The target is the type I-B CRISPR-associated protein Cas8b1/Cst1.

Target sequence: MKEKYEGSCHCGKVRFEAELDPADALVCDCSICTKKGVVIGRLDEEDFTLLTPLEELTLYQFNKRIAKHYFCPVCGIHTFNRPRSAPERWVVNLRCLAGIDLAAIEPQQIHGSQLD

Starting antibody Fv, numbered sequentially along each chain: VH: QVQLQQSDAELVKPGASVKISCKASGYTSTNNLAHWAKQKPEQGLEWIGYILLTDGFTKYNEKFKGKATLTADKSSSTAYMQLNSLTSEDSAVYFCKRGTADHWGQGTTLTVSS VL: DIQMTQSPASLSVSVGETVTITCRASENIIRDLAWYQQKQGKSPQLLVYAASRLADGVPSRFSGSGSGTQYSLKINSLQSEDFGSYYCQHTYISPRTFGGGTRLEIK

This is the structural model for those sequences.
Amino acid sequence: MKEKYEGSCHCGKVRFEAELDPADALVCDCSICTKKGVVIGRLDEEDFTLLTPLEELTLYQFNKRIAKHYFCPVCGIHTFNRPRSAPERWVVNLRCLAGIDLAAIEPQQIHGSQLD
Amino acid sequence: QVQLQQSDAELVKPGASVKISCKASGYTSTNNLAHWAKQKPEQGLEWIGYILLTDGFTKYNEKFKGKATLTADKSSSTAYMQLNSLTSEDSAVYFCKRGTADHWGQGTTLTVSS
Amino acid sequence: DIQMTQSPASLSVSVGETVTITCRASENIIRDLAWYQQKQGKSPQLLVYAASRLADGVPSRFSGSGSGTQYSLKINSLQSEDFGSYYCQHTYISPRTFGGGTRLEIK
């Protein structure tokens, strides 16, 4: 069921809200997602509300610089990103959401390593 | 209540350019995405591309690269599509879509005739 | 690019019948699929998003289903206002391509 969740990094500097259904969770085999260890929640623009000014986060981009990966500048936690496959959308790190039981979730595998 | 208003129908000559607008009113600042689609008479829909009004990032269907140029004015919540080097194949209704998938503009009819 | 194959291209049916329209994606789109209704001379209107979620105000006789590469729109007990054209669109990656459409006509 689609519900509203509060999200943050570890130190609390980055705060956001996400409306999603945890059952739609994904994991991706591409190199950046593997290194983040991220469990992905996919959002549209209207489902994501950022409470910390975006310019205060650390931005990382690589290769064609399409995806925009955002990290807390203090504690280094990856919080959310614009995905390469759909730069108009948001992806959130489900590990950052309050009240979510990640052990109860069986994420669907996707093969981002095959997307160019 | 969100309302999308597209610019009026255009009648133009081959080789000209046209700029179609799509203005949102009653819309919150939290959704800054505008998509565009083309529909020729009695035919299906073709996705042209999108623009993020926040920073001007665009993505195009390869078929429309060079034909369409997407721009936006965030302060007025207006998205624009310019169509260049018009031919009769560009005669169609052009739709914008903003926000959730049920926020479509009314369409702008473009007629290219000699 | 992900291609969307929509079928049938047209369908002639009577009021009260049940209709099923299908879309096949060339790749897994992970339920990122929308269905639209378009009346002649009008803008498209959203019926279903995320493969199975009804948009606000859409009658419960409409339902969407599917996963992976196979998706369907079902209309139970067709009403006279349901005639028109129907389109699927994937919303997974760019370009967000449309199916070829289905024209639903009164028999």

All structures and binding outcomes here are predicted by a model, not measured.

Trial 1 makes VL I29E and I30L in the starting design, the first template. I29 only grazes target R42, while I30 packs against target L26, R42 and I110 and hydrogen-bonds to R42 through its backbone. The variant is predicted to bind worse and is dropped. It has no reliable pose, but a charge at position 29, which usually faces inward, may unsettle CDR-L1.

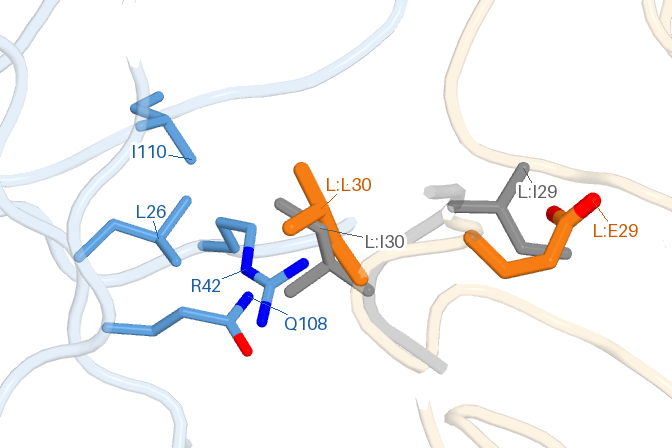
VL I29E and I30L beside target L26, R42, Q108 and I110, with old side chains gray, new ones orange and target residues blue. The close-ups each come from a single predicted structure, whose polar contacts are dashed; the description keeps to bonds found in a majority of the models.

Trial 2 pairs VH T30H with VL S94K. T30 brushes target E45, and S94 shares a backbone-to-backbone hydrogen bond with target S85. The predicted effect is strongly negative, and the template stays. The new contacts are uncertain, though lysine might be unwelcome on a target loop that already carries R84 and R89.

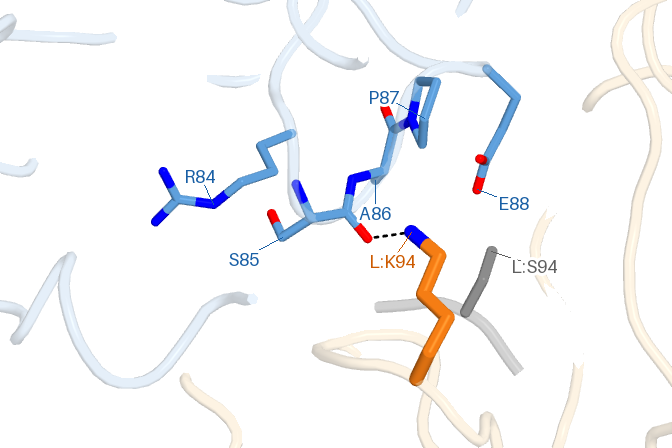
VL S94K beside target residues R84 through E88.

Trial 3 alters CDR-H2 with VH L52M and F57Y. L52 lightly touches target R82, P87 and E88, and F57 rests on P87. The pair is computed to be unfavorable and is not kept. Without a dependable pose, contacts cannot explain the loss.

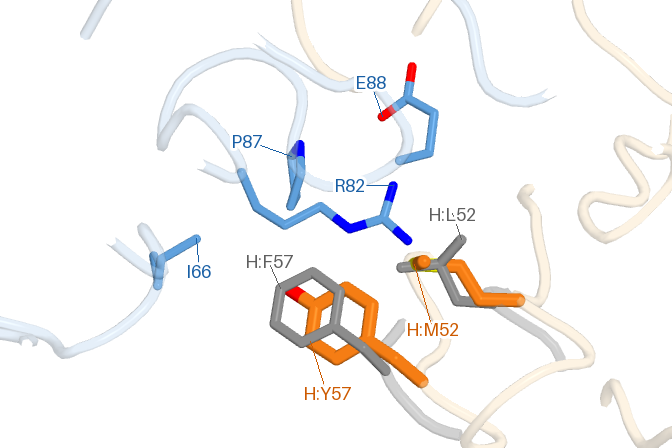
VH L52M and F57Y near target I66, R82, P87 and E88.

Trial 4 combines VL D32L and S94D. D32 forms salt bridges with target R42 and R89, while S94 bonds to the backbone of target S85. Predicted binding is far worse, so the template stands. The model cannot place this variant with confidence. Leucine cannot balance the charge of either arginine, a likely cost, although S94D may also contribute.

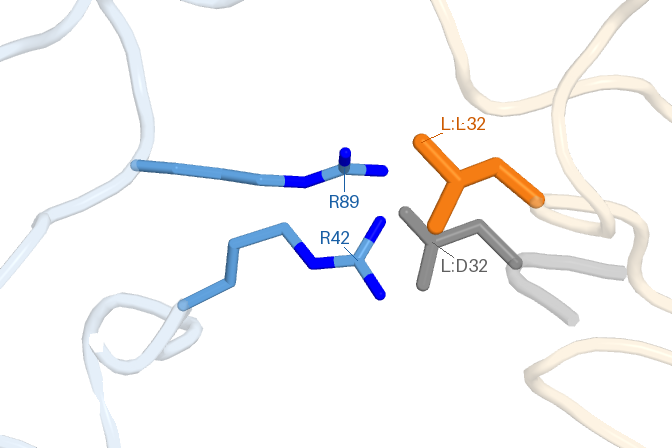
VL D32L with target R42 and R89.

Trial 5 introduces VH T100I and VL Y92E. T100 lies against target E46, and Y92 skims target R42, S85 and A86. The mutations are computed to be highly unfavorable and are discarded. No clear pose emerges. Losing a hydroxyl beside an acid could hurt, as could replacing an aromatic ring that may support CDR-L3.

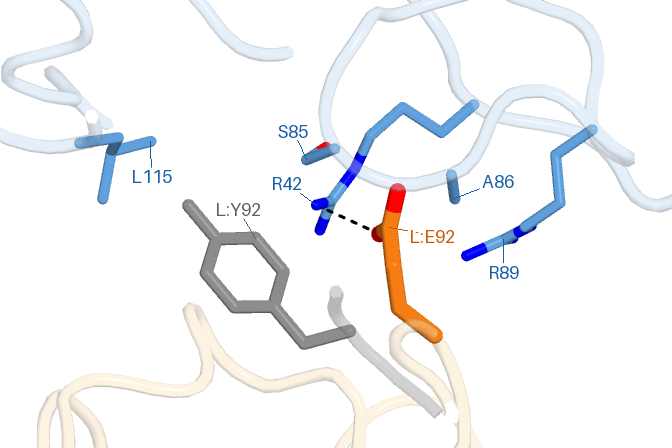
VL Y92E among target R42, S85, A86, R89 and L115.

Trial 6 tests VH F57I and VL R53Y. F57 sits on target P87, and R53 forms salt bridges with target D21 and D24. The predicted effect is about neutral, leaving the template unchanged. I57 only brushes target K68, Y53 hydrogen-bonds to both aspartates, and VL Y49 gains packing on target K2. These new contacts may offset the lost ones.

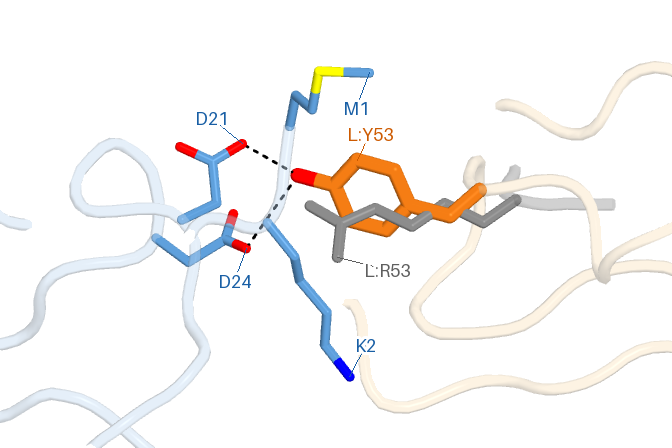
VL R53Y near target M1, K2, D21 and D24.

Trial 7 makes VL I29H and Y92L. Both old residues have only glancing contact with the target, I29 at R42 and Y92 at R42, S85 and A86. The variant is predicted to bind far worse and is set aside. Its pose is uncertain, and such faint contacts do not explain the drop. One or both residues may instead maintain loop shape.

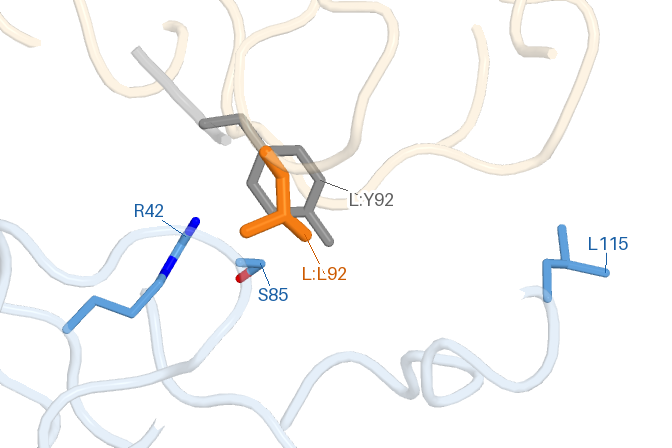
VL Y92L with target R42, S85 and L115.

Trial 8 joins VH Y50F with VL Y92V. Y50 packs against target E88 and hydrogen-bonds to its side chain and backbone, while Y92 grazes target R42, S85 and A86. The predicted effect is sharply negative, and neither mutation is kept. There is no trustworthy pose to inspect. Phenylalanine lacks the hydroxyl for those bonds, but the loss of the ring at VL 92 could equally be responsible.

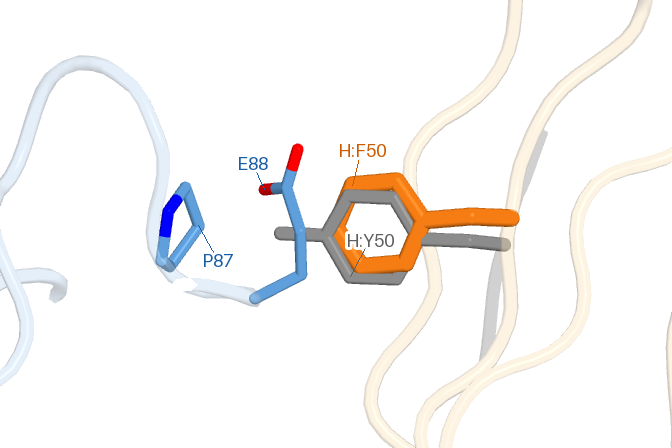
VH Y50F beside target P87 and E88.

Trial 9 introduces VH L33I and A101R. L33 packs against target E88, and A101 has no lasting contact with the target. The pair is computed to be highly favorable, and this variant becomes the template. I33 stays on E88. R101 packs against target D44 and E46 and forms salt bridges with D44, E46 and D47, despite lying near the positive K2. The pose shifts: VH Y50 gives up its contacts with E88 and joins VH L52 on target P87, while VH F57 reaches target I66. Placing a positive charge in the acidic patch is a plausible explanation, though the two mutations are not tested separately.

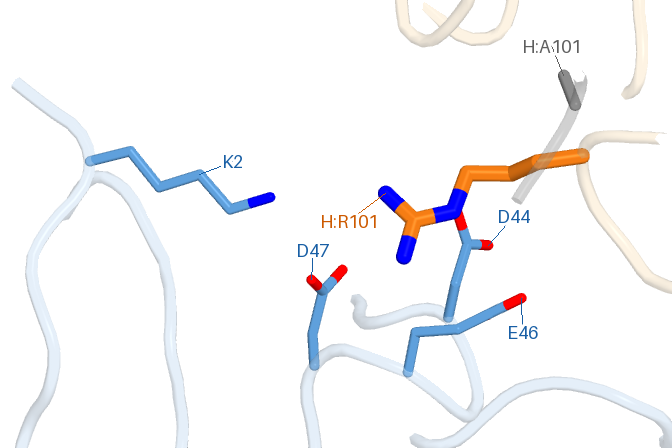
VH A101R with target K2, D44, E46 and D47.

Trial 10 combines VH F57Y and VL R53N. In the shifted pose, F57 rests on target I66, and R53 presses against target K2, a like charge. The variant is predicted to bind better, and both mutations carry forward. Y57 touches target I66 and P87, while N53 scarcely reaches K2. Reduced repulsion, broader packing or both may help. F57Y is also part of the unfavorable trial 3, so its partner mutation or the pose seems to matter.

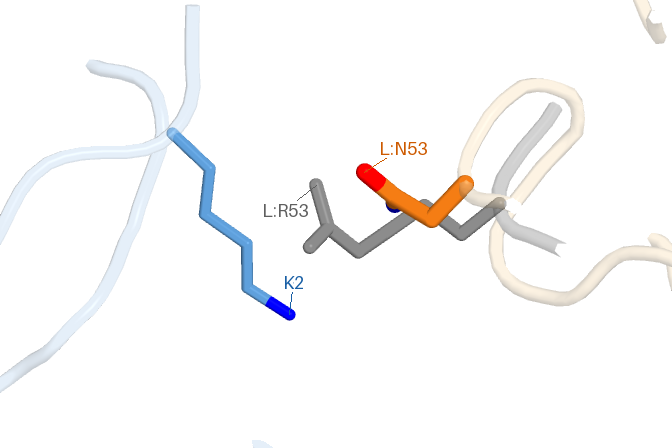
VL R53N beside target K2.

Trial 11 makes VH R101Q and VL D32F. R101 lies near target K2, packs against E46 and pairs with D47, while D32 bridges target R42 and R89. The predicted effect is strongly negative, so the template is retained. The variant has no well-defined pose. Removing complementary charges from both chains is the likely cause, with each one's share unknown.

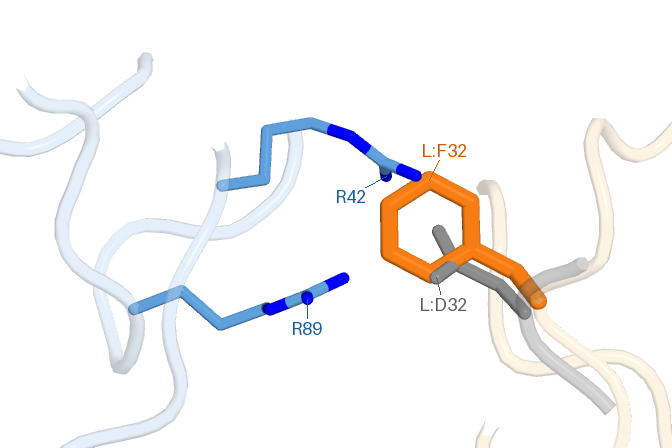
VL D32F near target R42 and R89, with the variant laid onto the template's pose.

Trial 12 tests VH D55E and VL I30V. D55 now only grazes target K68. I30 packs against target R42 and I110 and has its backbone hydrogen bond to R42. The predicted effect is positive, making this the new template. E55 forms a salt bridge with K68, probably because its extra methylene spans the gap. V30 keeps the backbone bond and packs against target L26 and R42, so either mutation could contribute.

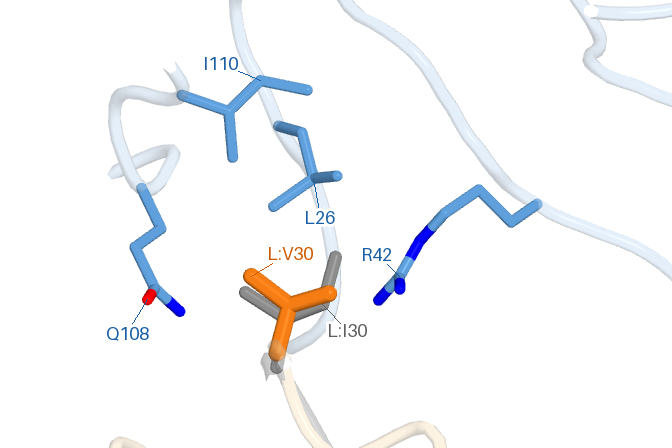
VL I30V among target L26, R42, Q108 and I110.

Trial 13 pairs VH Y57W with R101V. Y57 sits on target I66. R101, still close to target K2, forms salt bridges with D44 and D47 and lies against E46. The variant is predicted to bind far worse and is dropped. The pose moves, with W57 on target K68 and P87 and V101 lacking any persistent contact. VH Y50 returns to target E88 and VH T100 hydrogen-bonds to E46, but VH Y50 and L52 leave P87, and VL I93 leaves target L115. The gains apparently cannot replace the lost salt bridges and packing.

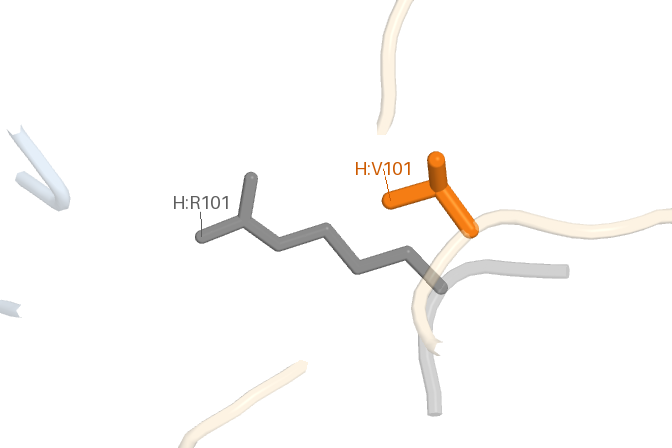
VH R101V, with the template laid onto the new pose and no target residue close enough to draw.

Trial 14 combines VH R101E and VL Y92F. R101 engages target D44, E46 and D47 near K2, while Y92 brushes target S85, A86 and I110. The result is computed to be highly unfavorable, and the template stays. E101 puts a negative charge near E46, although VH D102 no longer does, and F92 packs against I110. Reversing the charge that faces the acidic patch is the likelier cause.

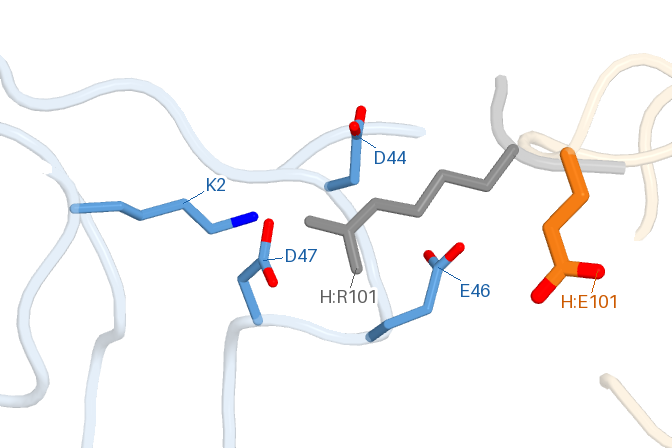
VH R101E with target K2, D44, E46 and D47.

Trial 15 makes VH N31R and VL V30F. N31 rests on target E45, and V30 packs against target L26 and R42, bonding to R42 through its backbone. Predicted binding is essentially unchanged, and neither mutation is adopted. VH R31 forms a salt bridge with target E46. F30 keeps the backbone bond and covers target L26, Q108 and I110, and VL Y92 also settles on I110. The new contacts may merely replace the old ones.

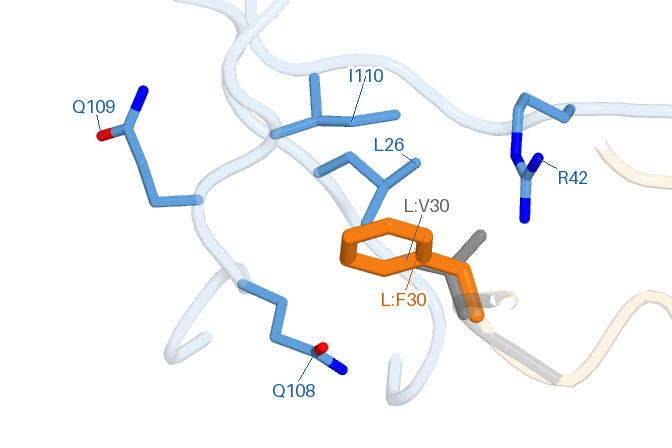
VL V30F beside target L26, R42, Q108, Q109 and I110.

The best design is the template from trial 12, predicted to bind far better than the start, with a confidently modelled interface. It carries VH L33I, D55E, F57Y and A101R, plus VL I30V and R53N.

Final sequence: VH: QVQLQQSDAELVKPGASVKISCKASGYTSTNNIAHWAKQKPEQGLEWIGYILLTEGYTKYNEKFKGKATLTADKSSSTAYMQLNSLTSEDSAVYFCKRGTRDHWGQGTTLTVSS VL: DIQMTQSPASLSVSVGETVTITCRASENIVRDLAWYQQKQGKSPQLLVYAASNLADGVPSRFSGSGSGTQYSLKINSLQSEDFGSYYCQHTYISPRTFGGGTRLEIK

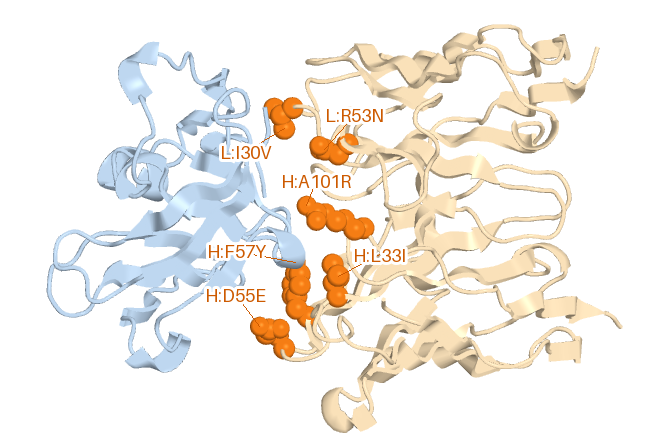
The final complex, with the target pale blue, the binder pale orange and side chains that differ from the start as orange spheres.

The predictions favor a binder that matches this target's charges patch by patch. Because every trial changes two residues, preferences at single positions are inferences. The best supported is arginine at VH 101, facing target D44, E46 and D47. The target's basic sites are met by acids: aspartate at VL 32 for R42 and R89, and glutamate at VH 55 for K68. VL R31 and R96 add salt bridges to target D24 and E88, respectively.

Around those charges, the favored design packs VH I33 on target E88, VH Y50 and L52 on target P87, and VH Y57 on target I66. VL 30 suits a hydrophobic side chain, with valine or phenylalanine preserving the backbone bond to target R42. In this pose, a small neutral residue at VL 53 avoids repelling target K2.

The predictions argue against neutralizing or reversing the charge at VH 101, making VL 32 hydrophobic, or putting a charge at VL 94. They also favor leaving VL I29 and Y92 alone: both touch the target only lightly, yet every variant that replaces either is predicted to bind worse.